# Mutating a minibinder against the UPF0260 protein OM2255_06755

The target, UPF0260 protein OM2255_06755 from Rhodobacterales, possibly a single domain of it: MKNLKAKQSIRPNFWKNIDMTEMTKPEWEALCDGCGKCCLLKLEDEDTNEVKFTNIACRLFDDNTCKCQNYALRKQMVSGCVVLTPENIERIAHWMPNTCGYRRVFEGQSLMKWHPLITGNPDSAHITNNSFQNRTIPEYDVEEDDFENYIIEDLA

The starting binder, of 86 residues: QLSPRFIRALERELIYHTRRIRYLARALRTGRRSRRRRRRRRRRIIYARIASGELSPAERRVLAPFQRIERVFEALERFLERLLDQ

Modelled complex:
């Protein structure tokens, strides 16, 4: 009883009505749609700043669950990994996919229709084929010279 | 007590560093020209959600020495990268 409300401090329609900086930790985490795209290796063109996604995934990414296997190990180790916060989303948004709940809320857009907060189903990104569940190659299995061969052309 | 998930994460870190060192060594053998063609700024940006779950006391005891080993790997990787940039 006593801490159940605090653990489930998710206000109705919080993503529409609550400033990102005032969201609770459960609310902030619920913005993730589970697609796994943020853990994909991205290539940014130095001249144009264009960002291309690949289906190569962070070495700590578990593509069965679309979650990071161990955040504590990542603390030392994954170059280019940024923990997403309300304070840094403005700087980082252009590297997030256009479907990302964090990016869309930051930009004042509605969540994708398949987002778990909309559907009520935590697996809806997987069911609708909007996730990278079991669709990635770990970064240690790809030579760095070959990264460009894994670009996904139709993912923004 | 070490969870299977924690052990697998350690394994993946070791595989990554081993393969990265092999890649850098091979790039040194194949020459600067190949690396210079690929020096356009291409960045990897990887976000991980904060994983829920905490490390067990046993896992915490293993993590500290493992992180020291990783710093050695990273120092070697940075050194090799510097040689390629010369």
């Amino acid at each position: 009883m006593k801490n159940l409300k605090a653990k489930q401090s998710i206000r109705p329609n919080f993503w529409k009505n609550i400033d990102m900086t005032e969201m609770t930790k459960p609310e902030w985490e619920a913005l993730c749609d589970g697609c796994g795209k943020c853990c994909l290796l991205k290539l940014e063109d130095e001249d144009t700043n264009e960002v291309k996604f690949t289906n190569i995934a962070c070495r700590l990414f578990d593509d069965n669950t679309c979650k990071c296997q161990n955040y504590a190990l990542r603390k030392q180790m994954v170059s280019g990994c940024v923990v997403l916060t309300p304070e840094n989303i403005e700087r980082i948004a252009h590297w997030m996919p256009n479907t990302c709940g964090y990016r869309r809320v930051f930009e004042g857009q509605s969540l994708m229709k398949w987002h778990p907060l909309i559907t009520g189903n935590p697996d809806s990104a997987h069911i609708t084929n909007n996730s990278f569940q079991n669709r990635t190659i770990p970064e240690y299995d790809v030579e760095e010279d070959d990264f460009e061969n894994y670009i996904i052309e139709d993912l923004a | 007590q070490l969870s299977p998930r924690f052990i697998r994460a350690l394994e993946r870190e070791l595989i990554y560093h081993t393969r990265r060192i092999r890649y850098l060594a091979r790039a040194l053998r194949t020459g600067r020209r190949s690396r210079r063609r690929r020096r356009r700024r291409r960045r990897r940006i990887i976000y991980a959600r904060i994983a829920s779950g905490e490390l067990s006391p046993a896992e915490r005891r293993v993590l500290a020495p493992f992180q020291r080993i990783e710093r050695v790997f990273e120092a070697l990787e940075r050194f090799l990268e510097r040689l390629l940039d010369q």

The site combines acidic and hydrophobic surfaces. The binder's first helix runs past the target's Arg59, Leu60 and Gln69 toward Tyr140 and an acidic stretch ending at Asp145. Its second helix meets the target's Leu73, Gln76 and Met77, while the arginine-rich segment between the helices lies near the target's Leu41 to Asp47.

Every structure and binding verdict here comes from computation, not experiment. Each step mutates the reference, meaning the best design so far, and is compared with it.

## 1. Ala48Asp/Arg71Tyr

With Ala48Asp/Arg71Tyr, predicted binding is weaker, and the starting design remains the reference. The binder's Ala48 only grazes the target's Arg74, and its Arg71 has no consistent partner. The variant cannot be placed reliably on the target. Aspartate favors strands poorly and may disturb the one containing position 48, but the two mutations are not separated.

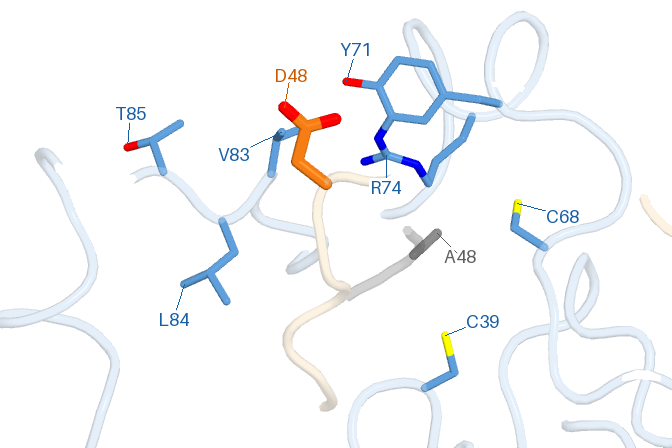
Ala48Asp near the target's Tyr71, Arg74 and Val83, with the variant laid onto the earlier pose, the old side chain gray, the new one orange and target residues blue. Each close-up shows one of several predicted models, with close polar atoms joined by dashes; only those that persist from model to model count as bonds in the text.

## 2. Arg12Glu/Glu13Asp

The Arg12Glu/Glu13Asp variant is expected to be a weaker binder and is dropped. In the reference, Arg12 hydrogen-bonds to the backbone of the target's Phe61 and rests against Gln69 and Tyr140, while Glu13 forms a salt bridge with the target's Arg59. No dependable pose emerges for the variant. Glutamate cannot normally donate a hydrogen bond and aspartate has a shorter reach, so either mutation could be responsible.

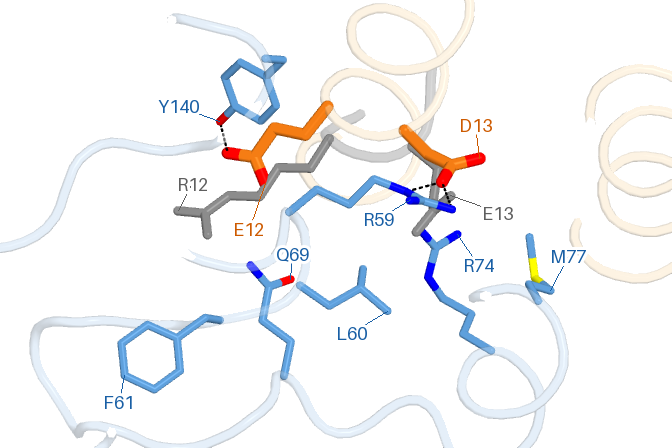
Arg12Glu/Glu13Asp with the target's Arg59, Leu60, Phe61, Gln69 and Tyr140.

## 3. Arg5His

Arg5His leaves predicted affinity essentially unchanged and is not adopted here. The binder gives up a salt bridge with the target's Asp62, and the histidine only brushes Asp62 and Gln69. This ion pair near the helix end apparently contributes little.

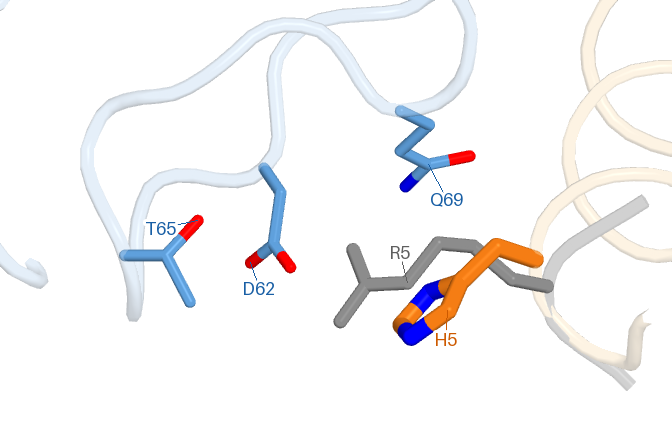
Arg5His beside the target's Asp62, Thr65 and Gln69.

## 4. Tyr16Arg/Arg44Tyr

Predicted affinity is lower for Tyr16Arg/Arg44Tyr, so the reference stands. The binder's Tyr16 lies against the target's Arg59, Glu139 and Tyr140, whereas its Arg44 scarcely reaches the target's Leu41 and Lys42. The variant's placement is uncertain. Replacing a well-packed ring with a positive charge beside the target's Arg59 is a plausible cause, though untested alone.

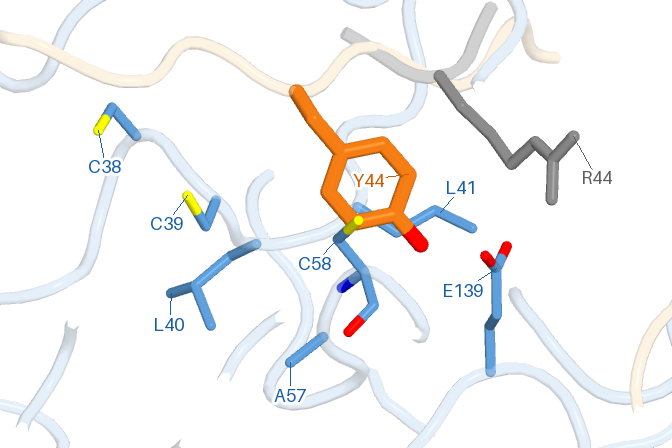
Arg44Tyr, laid onto the earlier pose, near the target's Leu40, Leu41, Cys58 and Glu139.

## 5. Arg12Asp/Ile15Leu/Ile45Phe/Arg49Met

Arg12Asp/Ile15Leu/Ile45Phe/Arg49Met gives weaker predicted binding and is set aside. Of the original binder residues, Arg12 bonds to the target's Phe61 backbone, Ile15 leans on the target's Tyr140, and Ile45 and Arg49 make only marginal contact. Again there is no trustworthy pose. As in step 2, an acid replaces a hydrogen-bond donor at position 12, which is suggestive but inconclusive among four mutations.

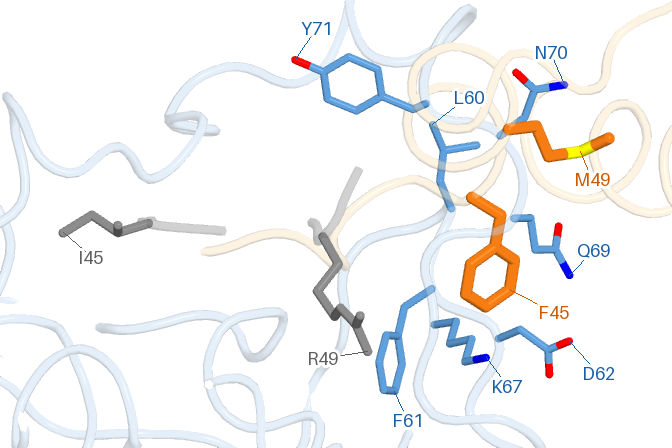
Ile45Phe and Arg49Met, laid onto the earlier pose, with the target's Leu60, Phe61, Gln69 and Tyr71.

## 6. Arg5His/Arg12Lys/Arg42Leu/Arg49Gly

With Arg5His/Arg12Lys/Arg42Leu/Arg49Gly, predicted binding is much stronger, and this design becomes the reference. The binder's His5 and Lys12 both hydrogen-bond to the target's Gln69, and Lys12 also lies along the target's Leu60 and Tyr140. Where Arg42 hardly engaged, Leu42 nestles against the target's Leu41, Leu43 and Phe147, a hydrophobic patch well suited to leucine. Gly49 makes little contact, but the nearby Ala51 gains a backbone hydrogen bond to the target's Arg74.

Some binder contacts with the target's Leu73 and Met77 are lost or rearranged. Arg5His was neutral alone, so the gain probably requires at least one of the other mutations, although none is isolated.

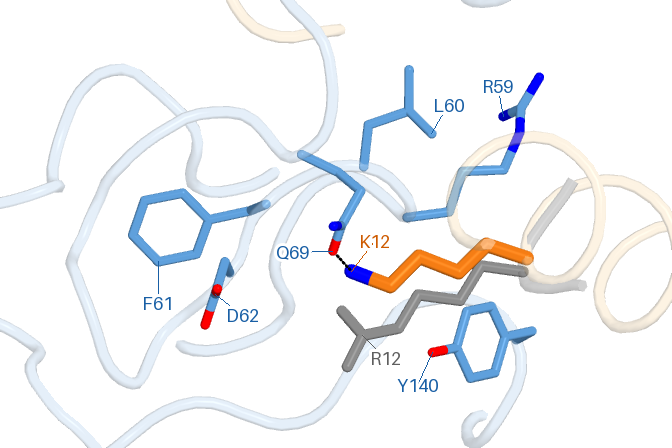
Arg12Lys among the target's Leu60, Phe61, Gln69 and Tyr140.

## 7. Glu13Trp

Glu13Trp lowers predicted affinity and is not kept. Glutamate touches the target's Met77 and pairs with its Arg59, whereas tryptophan retains only the Met77 contact. The binder's Ala51 also loses its bond to the target's Arg74. Extra hydrophobic bulk seems a poor exchange for a well-placed salt bridge.

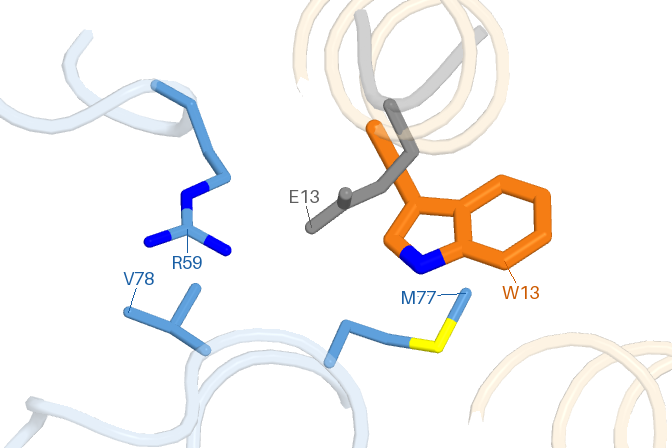
Glu13Trp beside the target's Arg59, Met77 and Val78.

## 8. Ala9Val/Tyr23Trp

Ala9Val/Tyr23Trp is expected to be a weaker binder, leaving the reference in place. The binder's position 9 moves from the target's Gln69 to Leu60 and Leu73, and Trp23 hydrogen-bonds to the target's Glu143 where tyrosine reached Asp145. Meanwhile the binder's His5 and Arg8 lose Gln69, and its Lys12 loses Leu60. The larger side chains may unseat the helix, though their separate effects are unknown.

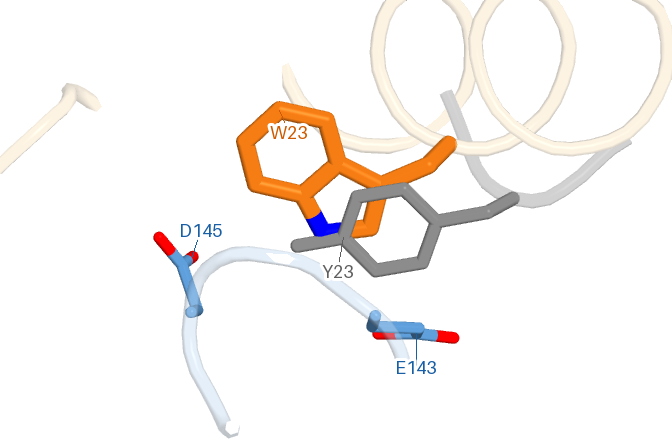
Tyr23Trp with the target's Glu143 and Asp145.

## 9. Arg19Phe/Arg41Asn/Leu42Tyr/Leu55Tyr

Predicted binding is far weaker after Arg19Phe/Arg41Asn/Leu42Tyr/Leu55Tyr, and the variant is discarded. In the reference, Arg19 and Arg41 form salt bridges with the target's Asp141 and Glu44, respectively. The binder's Leu42 occupies the hydrophobic patch around the target's Phe147, and its Leu55 meets the target's Ala72 and Leu73. The variant has no credible pose. Three new aromatic rings may overcrowd the interface, but no single mutation can be blamed.

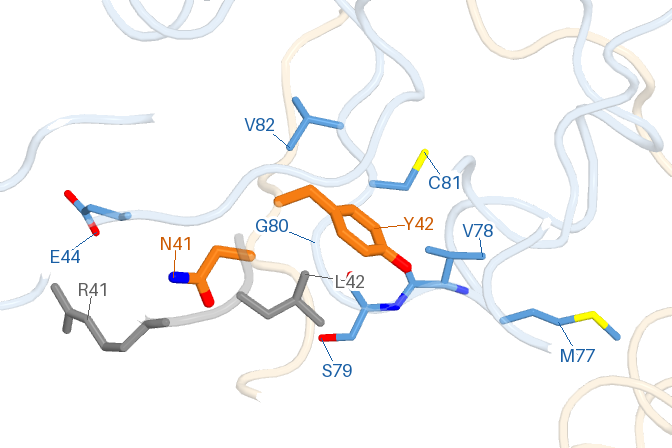
Leu42Tyr and Arg41Asn, laid onto the earlier pose, with the target's Glu44, Met77, Val78 and Cys81.

## 10. Arg35Val

Arg35Val makes predicted affinity much lower and is rejected. Neither side chain contacts the target consistently at this loop position, and the only loss seen is the bond from the binder's Ala51 backbone to the target's Arg74. The contacts do not explain so large an effect.

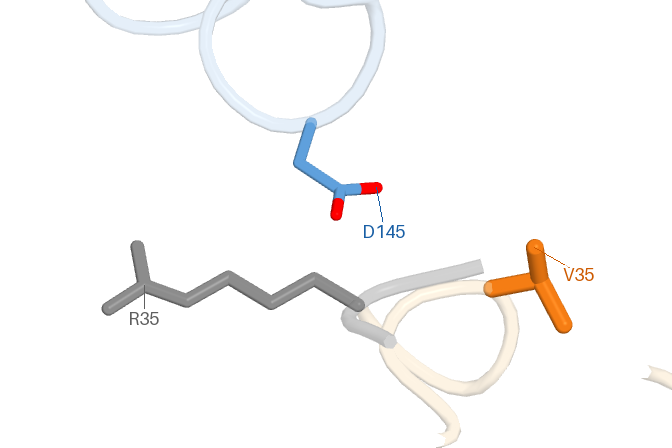
Arg35Val shown with the target's Asp145.

## 11. Ile15Phe

The Ile15Phe variant is expected to be a much weaker binder, so isoleucine stays. Both residues touch the target's Tyr140, but the pose shifts with phenylalanine. The binder's His5 and Arg8 leave the target's Gln69, and its Lys12 leaves Leu60. New contacts from the binder's Ile45 and Ile46 to the target's Ile92, Arg74 and Val82 do not compensate. The ring may be too large for the helix to sit as before.

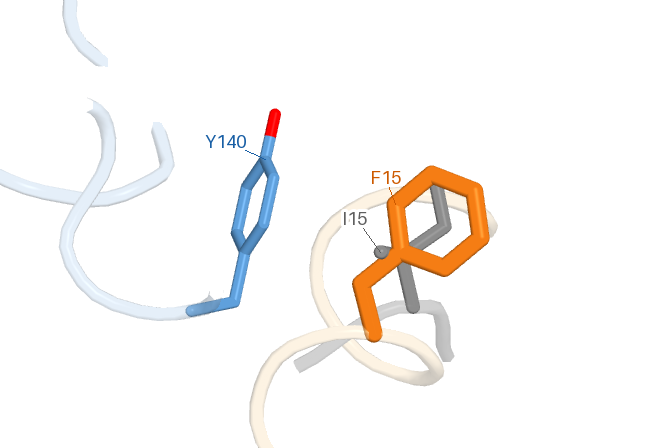
Ile15Phe against the target's Tyr140.

## 12. Arg35Asn

For Arg35Asn, predicted binding is far weaker, and the reference is retained. Asparagine just grazes the target's Asp145, and the pose changes. The binder's Arg43 gains a salt bridge with the target's Glu139 but approaches the like-charged Arg59, while the binder's His5 and Lys12 lose contacts. Both a nonpolar and a polar replacement at position 35 fare badly, so arginine may act through loop conformation or long-range attraction to this acidic surface.

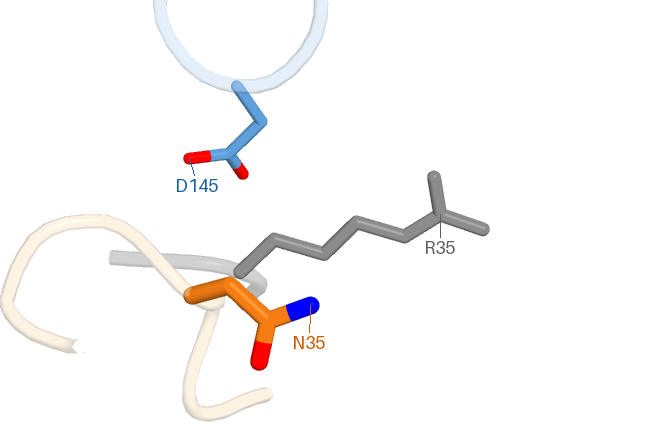
Arg35Asn near the target's Asp145.

## 13. Arg43Ile

Arg43Ile yields much lower predicted affinity and is not carried forward. Isoleucine preserves the backbone hydrogen bond with the target's Lys42 and the contact with Trp95, but forfeits the Glu44 salt bridge and the packing against Lys42. The binder's first helix also loses contacts with the target's Gln69 and Leu60. Strand pairing alone appears insufficient here, since arginine offers both a long aliphatic stem and a complementary charge.

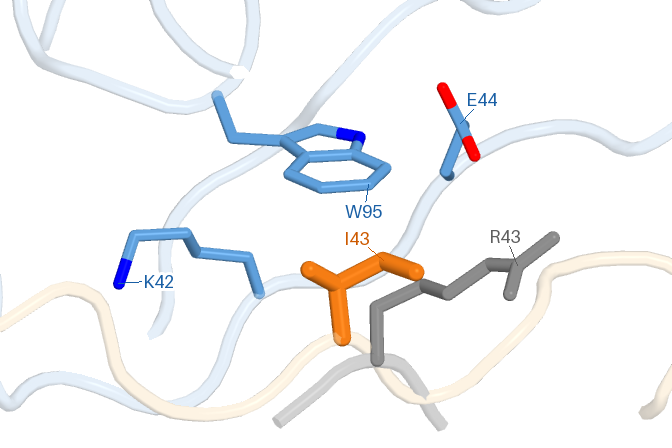
Arg43Ile with the target's Lys42, Glu44 and Trp95.

## 14. Arg19Ala

Arg19Ala raises predicted affinity and becomes the new reference. Alanine still touches the target's Tyr140, although the salt bridge to Asp141 disappears. Elsewhere, the binder's Arg44 gains the target's Val78, while its Arg41 and Ala51 lose contacts with the target's Glu46 and Arg74. These changes do not clearly explain the gain. A small, helix-favoring residue may simply fit better beside Tyr140, which would be compatible with the result for the Phe19 variant in step 9.

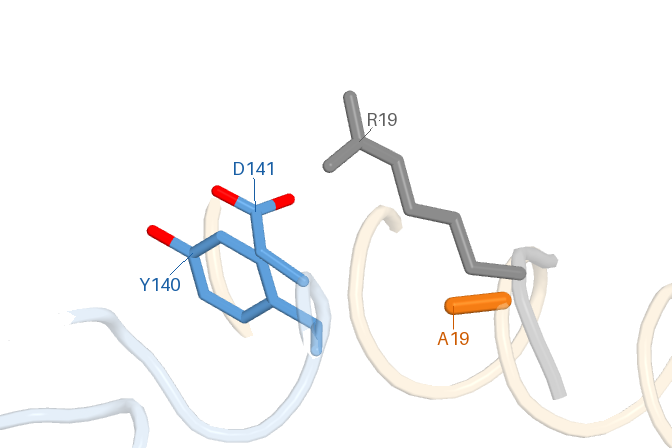
Arg19Ala beside the target's Tyr140 and Asp141.

## 15. Ala48Thr/Ser52Gly

Predicted binding is stronger with Ala48Thr/Ser52Gly, and both mutations join the reference. Where Ala48 only skimmed the target's Tyr71, Thr48 forms backbone hydrogen bonds with the target's Val82 and Leu84. Gly52, like the serine before it, makes only light contact. The binder's Ala51 recovers its bond to the target's Arg74, while its Arg44 releases Val78. Threonine favors strands, unlike the aspartate of step 1, and glycine may ease the adjoining loop, so either could contribute.

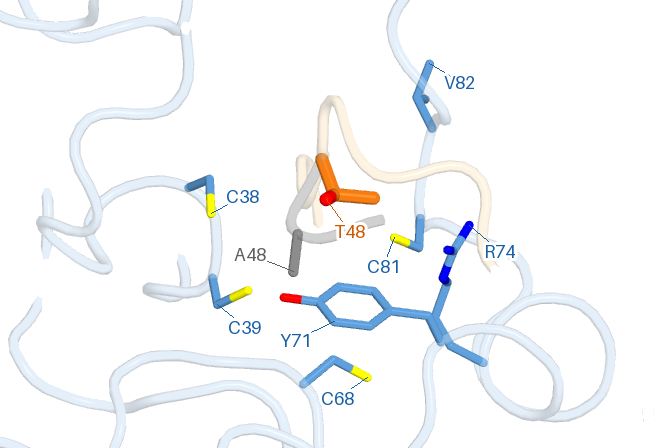
Ala48Thr near the target's Tyr71, Arg74, Cys81 and Val82.

## 16. Lys12Gly/Tyr23Ser

Lys12Gly/Tyr23Ser is expected to be a far weaker binder and is abandoned. In the reference, Lys12 hydrogen-bonds to the target's Gln69 and Phe61 backbone and rests on Leu60. Glycine does none of this, and the binder's Arg8 and Ala9 lose Gln69 too. Ser23 bonds to the target's Glu143 but lacks tyrosine's packing and its bond to Asp145. Both mutations remove interface surface, and glycine may also destabilize the helix.

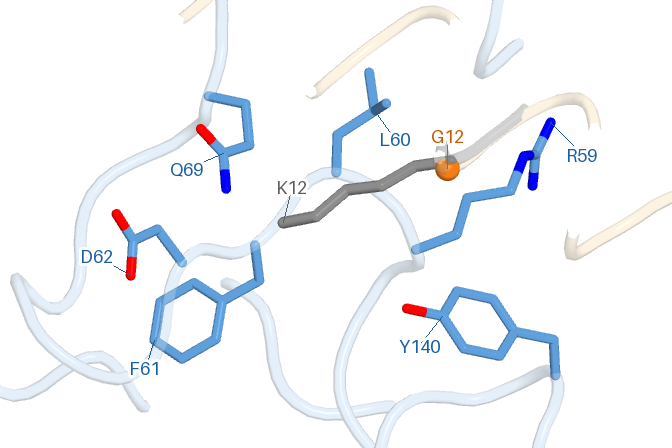
Lys12Gly among the target's Leu60, Phe61, Gln69 and Tyr140.

## 17. Leu10Ile/Arg39Phe/Glu54Pro/Gln67Arg

With Leu10Ile/Arg39Phe/Glu54Pro/Gln67Arg, predicted affinity is much lower, and the reference is unchanged. Arg39 pairs with the backbone of the target's Glu46 and forms a salt bridge with Asp47. Phe39 instead settles against target residues including Leu43, Glu148 and Ile151. The binder's Arg67 reaches the target's Met77, while positions 10 and 54 remain peripheral.

The pose shifts. The binder's Arg38 and Arg40 now pair with the target's Glu46 and Glu44, and its Ala9 and Lys12 lose packing against the target's Gln69. A slip in strand register may outweigh the new contacts, though its cause is not isolated.

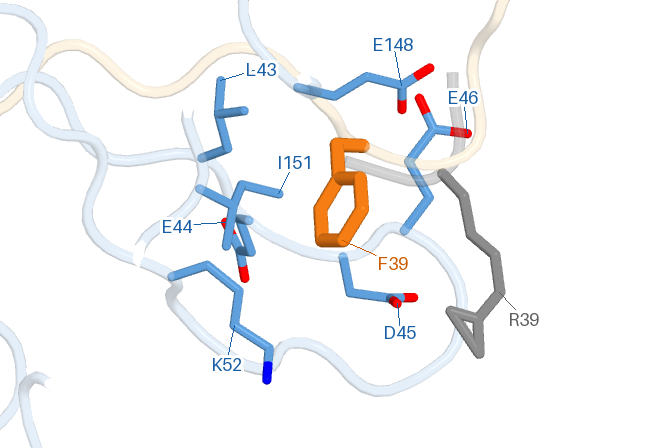
Arg39Phe with the target's Leu43, Glu46, Glu148 and Ile151, the old binder being laid onto the new pose.

## The final design and what the target favors

The best design overall is that of step 15: QLSPHFIRALEKELIYHTARIRYLARALRTGRRSRRRRRRRLRRIIYTGIAGGELSPAERRVLAPFQRIERVFEALERFLERLLDQ

It carries Arg5His/Arg12Lys/Arg19Ala/Arg42Leu/Ala48Thr/Arg49Gly/Ser52Gly. Its interface is modelled with confidence, and its predicted binding is much stronger than that of the starting design.

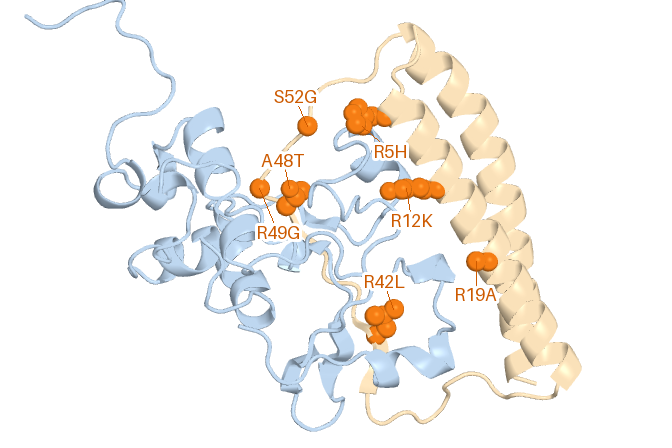
The final complex, with the target pale blue, the binder pale orange and side chains that differ from the start as orange spheres.

On the binder's first helix, the predictions favor a long, basic hydrogen-bond donor at position 12, facing the target's Phe61 and Gln69, and glutamate at 13, opposite the target's Arg59. Around the target's Tyr140, the best arrangement found is Ile15, Tyr16 and a small residue at 19. The binder's Tyr23 reaches the acidic stretch beyond.

In the central segment, the predictions favor backbone pairing with both the target's Lys42 to Glu46 and its Val82 to Leu84. The binder's Leu42 covers the target's Leu41, Leu43 and Phe147, and its Arg43 pairs with the target's Glu44. The binder's Ile46 and Tyr47 supply hydrophobic packing, although neither was varied. Threonine at 48 and glycines at 49 and 52 are supported only in combination with other mutations.

The predictions argue against bulky aromatics at binder positions 13 and 15, against replacing Arg35 or Arg43 with the neutral residues tried and, less directly, against acids or glycine at 12. Several variants with weaker predicted binding gain local contacts while loosening the first helix from the target's Leu60 and Gln69, so the modelled preference is for mutations that leave that helix seated.